A nanobody against the ribonuclease VapC

The surface this nanobody covers on the bacterial ribonuclease VapC is mostly helical, with aromatic and aliphatic side chains lying beside a run of acidic ones. None of these binders has been made or assayed, so the structures and the effects on binding are all computed.

Target sequence: MTVGGYLLDTNIVSELRRKRPEPKLLQWFEAVDDDQLYLSVLTTGEIRRGISRVKDPEKQKELSDWLEITLLPWLGSHLLSVDRHVADVWGNLCGIADRPLPTIDSLLAATAMAHHLALVTRNTSDFQFPELPIINPWDSNLR

Starting nanobody: DVQLVESGGGLVQPGGSLRLSCAASESEPLIYKMAWYRQGPGEQRELVAVISVKGKTRYADSVKGRFTISRDNAKNMVYLLMSNLRPEDTAVYYCNRLGYNPWGQGTQVTVSS

The predicted pose of the binder on its target:
Amino acid sequence: MTVGGYLLDTNIVSELRRKRPEPKLLQWFEAVDDDQLYLSVLTTGEIRRGISRVKDPEKQKELSDWLEITLLPWLGSHLLSVDRHVADVWGNLCGIADRPLPTIDSLLAATAMAHHLALVTRNTSDFQFPELPIINPWDSNLR
Amino acid sequence: DVQLVESGGGLVQPGGSLRLSCAASESEPLIYKMAWYRQGPGEQRELVAVISVKGKTRYADSVKGRFTISRDNAKNMVYLLMSNLRPEDTAVYYCNRLGYNPWGQGTQVTVSS
């Protein structure tokens, strides 16, 4: 099945911002066309939460500027909301699950499913849902 | 980190053209998504154009049709061709790896009669 693009989780975005990101992730990221990359509003919320915890005001401003000036404008319309369609997919996912699902992770999975995207994450075991394609750029098989 | 040096700015009349250049000052090749940003007087820095390693481009609405971003991977160069310049294009222009490297000094473009 062909996917329409890639939904990046918070750990991917954070890793890319490091001085020396994991080379396999960087290689994958630079090879993918920008119009195939998406983020969830949940991910921007998690980034904002991390920014709010930074004690150094200069560092906090630097990170906030990066989020607002660099990341969000670059993504444009590829910032996905948790709308009614995503909520319906999420409700069904939770209803058929054998166990309670972590709320943020299941909403992220539902966002990817609703938009026909592959979820890009390091934590593949956390996202073992039916019909959710998962890509782990740290996996050697991506070479 | 990749160090980037912007050049080609100057004073130009409205309707004129300029070509900005961005070079890596170190030996490592530019194998990254690259962008031009600008910061006008009293304004926040804003994204102007993006180019992928393979040459796919995207532009801010305010410059679409007037500016062209390009790259020469063999020479490790990224360019911004600016045409039909307007006073509101006056800014310091920066080339950057989507905010993932330190900002350079930029190159000043002034559009004035």
């Amino acid at each position: 099945m062909t996917v329409g693009g890639y939904l990046l989780d918070t750990n991917i975005v954070s890793e890319l911002r490091r001085k020396r990101p994991e080379p396999k992730l960087l290689q994958w990221f630079e090879a993918v066309d920008d119009d195939q990359l998406y983020l969830s509003v949940l991910t921007t919320g998690e980034i904002r939460r991390g920014i709010s915890r930074v004690k150094d005001p200069e560092k906090q401003k630097e990170l906030s500027d990066w989020l607002e000036i660099t990341l969000l404008p670059w993504l444009g319309s590829h910032l996905l909301s948790v709308d009614r369609h995503v909520a319906d997919v999420w409700g069904n996912l939770c209803g058929i699950a054998d166990r309670p699902l972590p709320t943020i992770d299941s909403l992220l999975a539902a966002t990817a499913m609703a938009h026909h995207l592959a979820l890009v994450t390091r934590n593949t075991s956390d996202f073992q849902f039916p019909e959710l394609p998962i890509i782990n750029p740290w996996d050697s098989n991506l070479r | 980190d990749v160090q980037l040096v912007e050049s080609g700015g100057g004073l130009v009349q409205p309707g004129g053209s300029l070509r900005l250049s961005c070079a890596a000052s170190e030996s490592e090749p530019l194998i990254y998504k690259m962008a031009w940003y600008r910061q006008g007087p009293g304004e926040q820095r804003e994204l102007v154009a993006v180019i992928s390693v393979k040459g796919k481009t995207r532009y801010a609405d305010s410059v679409k049709g007037r500016f062209t971003i390009s790259r020469d991977n063999a020479k490790n160069m990224v360019y911004l061709l600016m045409s039909n310049l307007r006073p509101e294009d006056t800014a310091v222009y920066y080339c950057n790896r989507l905010g993932y490297n330190p900002w350079g000094q930029g190159t000043q473009v002034t559009v004035s009669s």

Residues are numbered sequentially along each chain, not by an antibody scheme. Each design is built on the baseline, the best sequence so far, and compared with it; the starting nanobody is the first baseline.

What happens with Y100L, in CDR3? Predicted binding is about the same, and the baseline stays. The binder's Tyr100 rests against the target's Leu16 and Arg17, while leucine keeps only Arg17. The aromatic ring therefore seems dispensable.

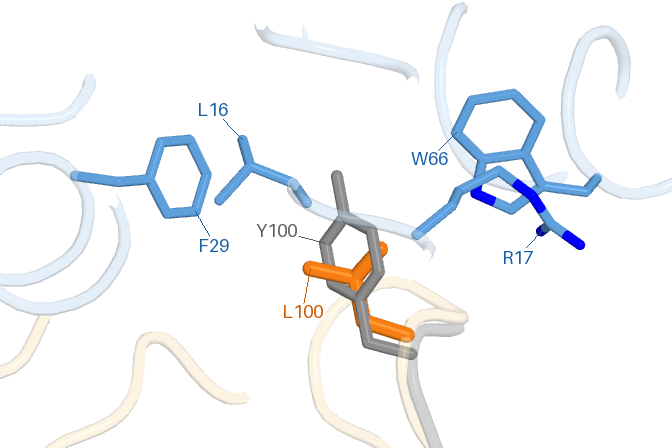
Y100L near the target's Leu16, Arg17, Phe29 and Trp66, with the old side chain gray, the new one orange and target residues blue. Here and below, any dashes link polar atoms that lie close in one sampled model; the text counts only contacts that most of the models share.

How does R58E, in CDR2, fare? The calculation strongly disfavors it and finds no reliable way to dock the binder. The binder's Arg58 forms a salt bridge with the target's Asp34, lies against Trp74 and hydrogen-bonds to that residue's backbone. Glutamate cannot donate that bond and would probably repel Asp34.

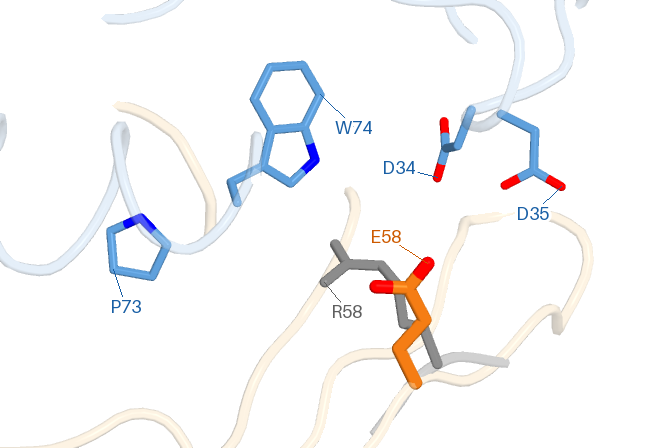
R58E with the target's Asp34, Asp35, Pro73 and Trp74.

What does K33D do in CDR1? This design is predicted to bind more weakly. The binder's Lys33 hydrogen-bonds to the backbone of the target's Phe29 and Val32, makes a salt bridge with Asp34, and bonds to Glu30 through its own backbone. Aspartate loses all this and sets a negative charge beside Asp34. New contacts from the binder's framework Tyr37 to the target's Ile69 and Thr70 evidently do not compensate.

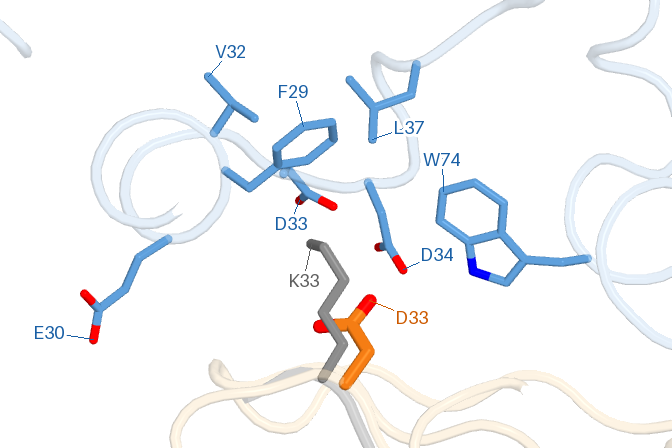
K33D among the target's Phe29, Glu30, Val32 and Asp34.

And L98D, in CDR3? It is heavily disfavored by the calculation, with no dependable model of the complex. The binder's Leu98 sits against the target's Trp74. A carboxylate there would have to shed water without gaining a charged partner, a likely reason for the loss.

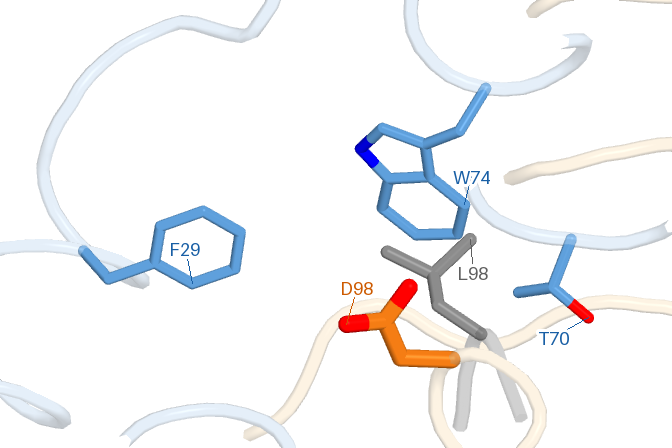
L98D beside the target's Phe29, Thr70 and Trp74.

What comes of K33N+K56A? Weaker binding is predicted. The binder's Asn33 only grazes the target's Asp34 and Trp74, and in CDR2 Ala56 gives up the salt bridges that Lys56 makes with the target's Asp33 and Asp35. The binder shifts, and its Tyr100 leaves the target's Leu16 and Arg17. Removing positive charge from an acidic patch plausibly explains this, though the cost cannot be divided between the substitutions.

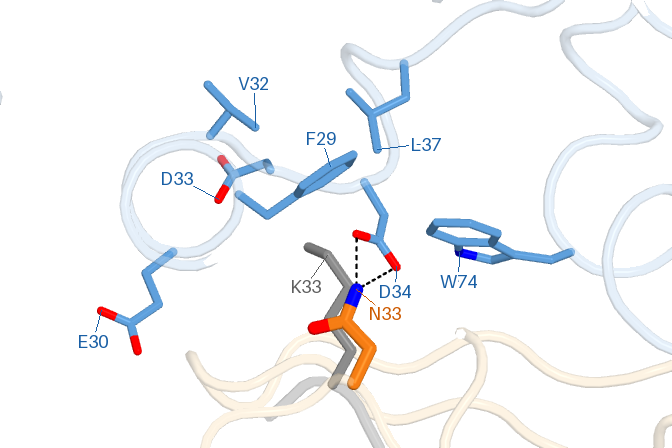
K33N with the target's Phe29, Glu30, Val32, Asp34 and Trp74.

How about R58Y+R97S? The calculation disfavors the pair. The binder's Tyr58 still leans on the target's Trp74 and finds a hydrogen bond to the backbone of Pro73, but the salt bridge to Asp34 is gone. In CDR3, Ser97 drops the faint contact of Arg97 with the target's Leu26 and Glu30. The missing bridge may matter, but neither substitution is tried alone.

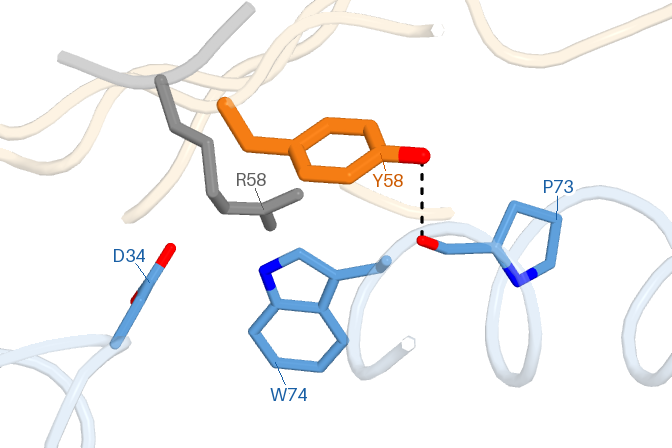
R58Y next to the target's Asp34, Pro73 and Trp74.

Where does K33E+V50Y lead? It leads to weaker predicted binding. The binder's Val50, in CDR2, touches the target's Trp74; tyrosine keeps that contact and adds a hydrogen bond to Asp34. The binder's Glu33, however, merely brushes the target's Phe29, and the lysine's network is lost. An acid at position 33 probably costs here as it does in K33D, so the tyrosine's own worth stays unknown.

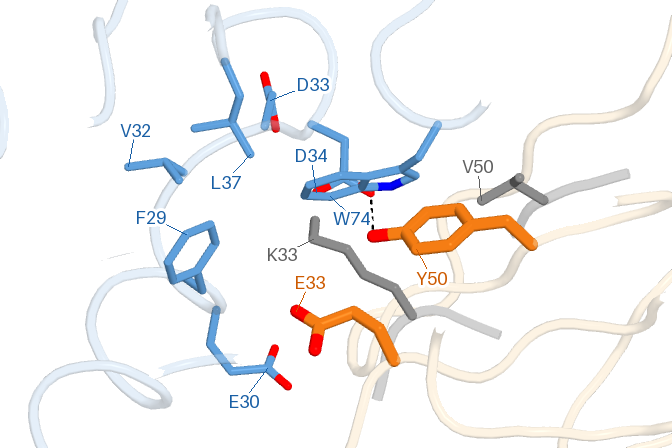
K33E and V50Y with the target's Phe29, Glu30, Asp34 and Trp74.

What is the effect of Y32F+L98Y? This combination is disfavored by the calculation. In CDR1, the binder's residue 32 moves from the target's Glu30 to Pro21 and Leu26, while Tyr98 reaches beyond Trp74 to Leu16, Phe29 and Leu71. The whole binder shifts, breaking the backbone hydrogen bond from its Lys33 to the target's Glu30 and parting its framework Gln44 from Ile69. The larger ring may gain its contacts at the expense of the fit elsewhere.

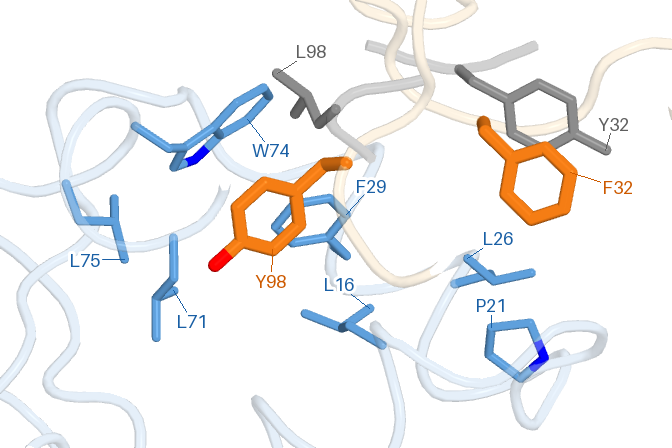
L98Y and Y32F amid the target's Leu16, Pro21, Leu26, Phe29, Leu71 and Trp74.

What follows from K33S+R58G? The design is predicted to bind far more weakly, and no trustworthy pose emerges. Both binder side chains that pair with the target's Asp34 disappear, along with their hydrogen bonds to the target's backbone. Serine and glycine are presumably too short to replace them, and neither carries a charge.

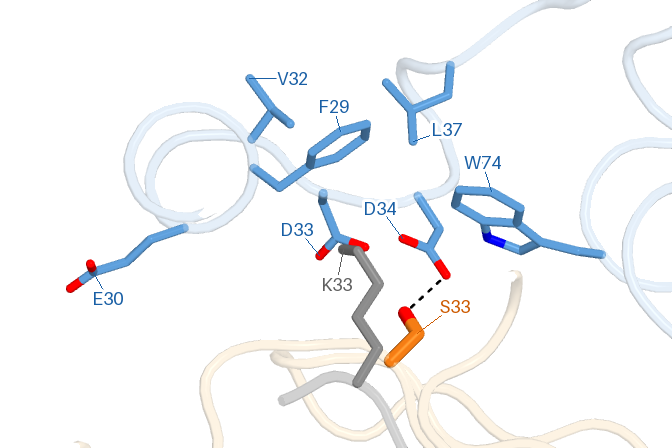
K33S near the target's Phe29, Glu30, Val32 and Asp34.

How does Y32L compare? It is predicted to bind more weakly. The binder's Leu32 lies against the target's Glu30 just as the tyrosine does, so the contacts do not explain the drop.

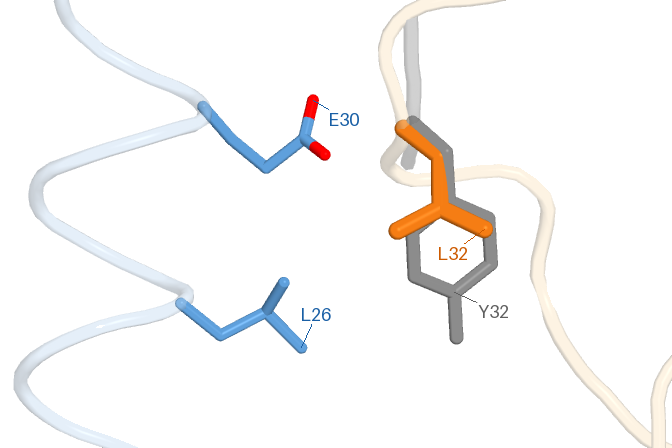
Y32L with the target's Leu26 and Glu30.

And I31L, next door in CDR1? The calculation sees essentially no difference, so the baseline stands. Either side chain at the binder's position 31 only skims the target's Glu30, which suggests little is at stake in swapping these isomers.

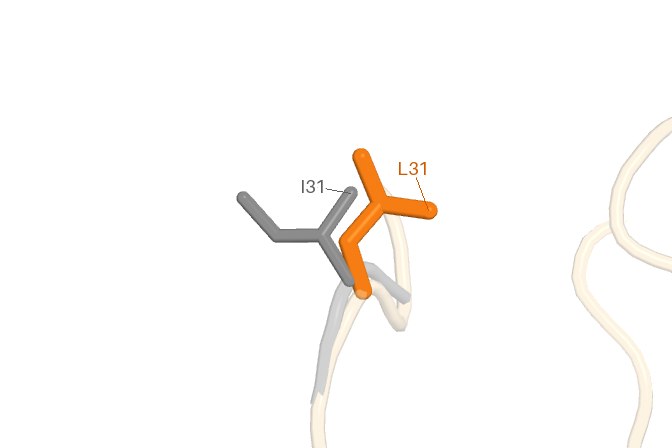
I31L, with no target residue close enough to be drawn.

What does K33R+Y100P bring? This design is predicted to bind more tightly and becomes the baseline. The binder's Arg33 keeps the lysine's hydrogen bonds and its salt bridge to the target's Asp34, adds a bridge to Glu30 and reaches Trp74. Arginine's broad, flat guanidinium group suits a site with acids and an aromatic ring.

The binder's Pro100 holds the target's Arg17 and trades Leu16 for Trp66. Elsewhere, the binder's Tyr37 and Leu98 engage the target's Thr70, while its Lys56 lets go of Asp35. The arginine is a plausible source of the gain, but the substitutions arrive together and neither can claim it alone.

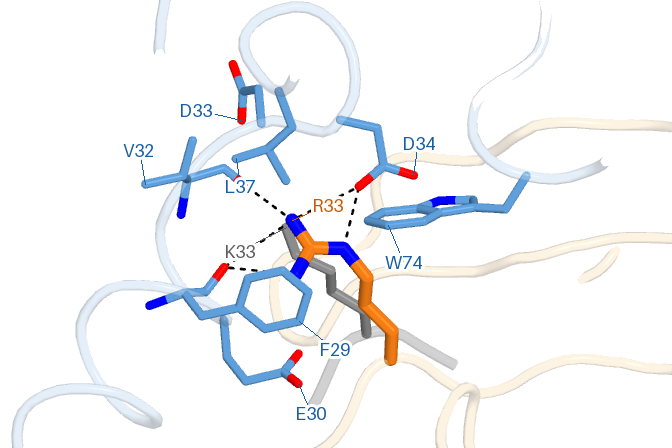
K33R among the target's Phe29, Glu30, Val32, Asp34 and Trp74.

What about K56Y+L98D? Predicted binding is much weaker. The binder's Tyr56 loses the salt bridge to the target's Asp33 and finds no lasting partner. Its Asp98 has a backbone hydrogen bond to the target's Trp66 but abandons the side-chain contacts with Thr70 and Trp74. L98D alone is already very costly on the earlier baseline, so this says little about position 56.

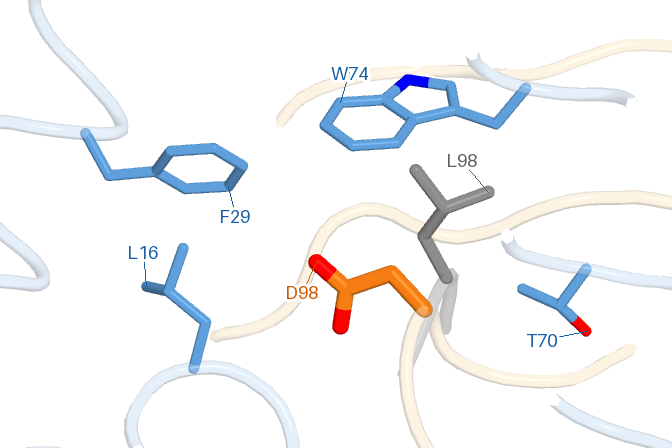
L98D with the target's Leu16, Phe29, Thr70 and Trp74.

How does G99L, in CDR3, turn out? The calculation favors it, and it joins the baseline. The binder's Gly99 hardly reaches the target's Trp66, whereas leucine settles against Leu16 and Phe29. Covering these nonpolar side chains likely supplies the gain. The binder's Arg33 loses its close fit against the target's Phe29, but its Tyr32 regains Glu30 and its Lys56 regains Asp35.

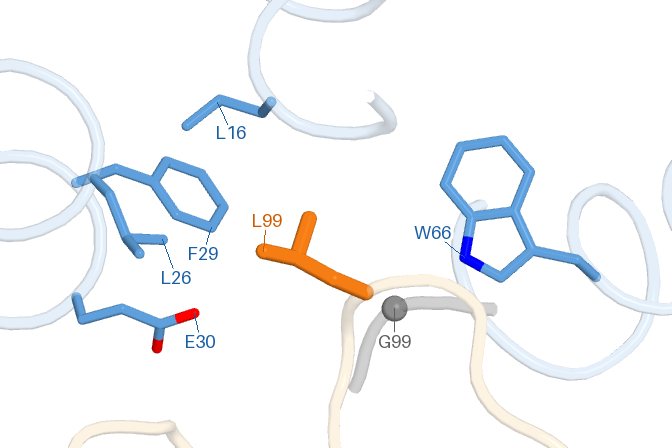
G99L beside the target's Leu16, Leu26, Phe29 and Trp66.

What happens with P100G? Binding is predicted to be roughly unchanged, and proline is kept. Glycine gives up the target's Arg17 and Trp66, while the binder's Arg97 gains hydrogen bonds to the backbone of the target's Leu16 and Arg18. Gains and losses may balance; as with Y100L, position 100 looks tolerant.

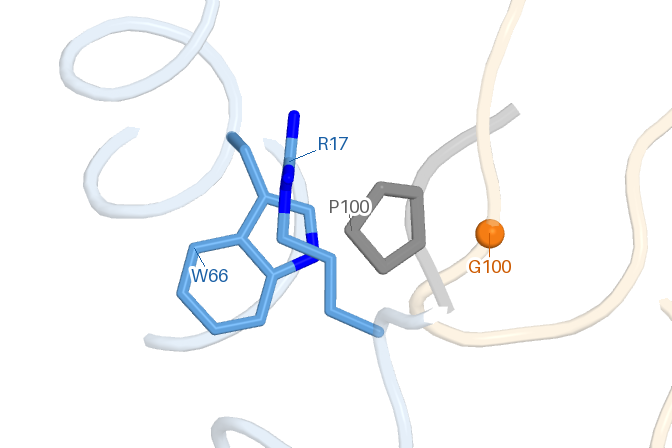
P100G near the target's Arg17 and Trp66.

What does Y32R do? It comes out about level in the calculation, and tyrosine stays. The binder's Arg32 lies along the target's Leu26 and Glu30, as Tyr32 now does, without forming a salt bridge. Being near an acid is apparently not enough for a positive charge to help.

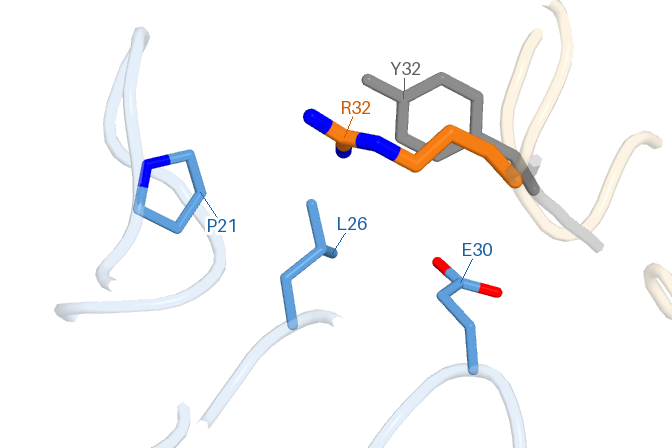
Y32R with the target's Pro21, Leu26 and Glu30.

And N101A, in CDR3? It is predicted to bind more tightly and is carried forward. Neither asparagine nor alanine at the binder's position 101 keeps a steady hold on the target, so the contacts offer no explanation. An effect on the loop's shape is possible, but only a guess.

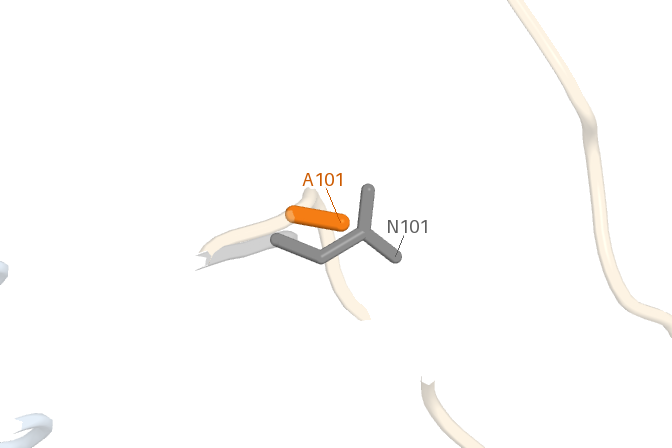
N101A, with no target residue near enough to be drawn.

The best design overall carries K33R+G99L+Y100P+N101A. It is predicted to bind far more tightly than the starting nanobody, and its interface is modelled with confidence.

Final nanobody: DVQLVESGGGLVQPGGSLRLSCAASESEPLIYRMAWYRQGPGEQRELVAVISVKGKTRYADSVKGRFTISRDNAKNMVYLLMSNLRPEDTAVYYCNRLLPAPWGQGTQVTVSS

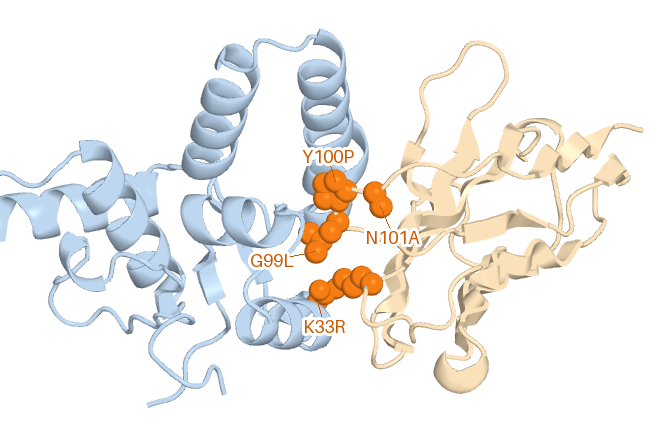
The final complex, with the target pale blue, the binder pale orange and the side chains that differ from the start as orange spheres.

So what does this target want from a binder? The predictions favor long, positively charged side chains facing its acidic stretch. The binder's Arg33 pairs with the target's Glu30 and Asp34, its Lys56 pairs with Asp33 and Asp35, and its Arg58 lies against Asp34 while bonding to the backbone of Trp74. The evidence is firmest for positions 33 and 58, since 56 never changes alone.

Beside these, the predictions favor leucines at binder positions 98 and 99, the first on the target's Thr70 and Trp74, the second on Leu16 and Phe29. The binder's Tyr37, Gln44, Arg45, Leu47 and Val50 complete the cover over the target's Ile69, Thr70, Pro73 and Trp74. Binder position 32 accepts tyrosine or arginine, position 100 is permissive, and alanine is preferred to asparagine at 101. The calculation argues against acids at 33, 58 or 98, against leucine at 32, and against designs that strip positive charge from the face meeting the target's aspartates.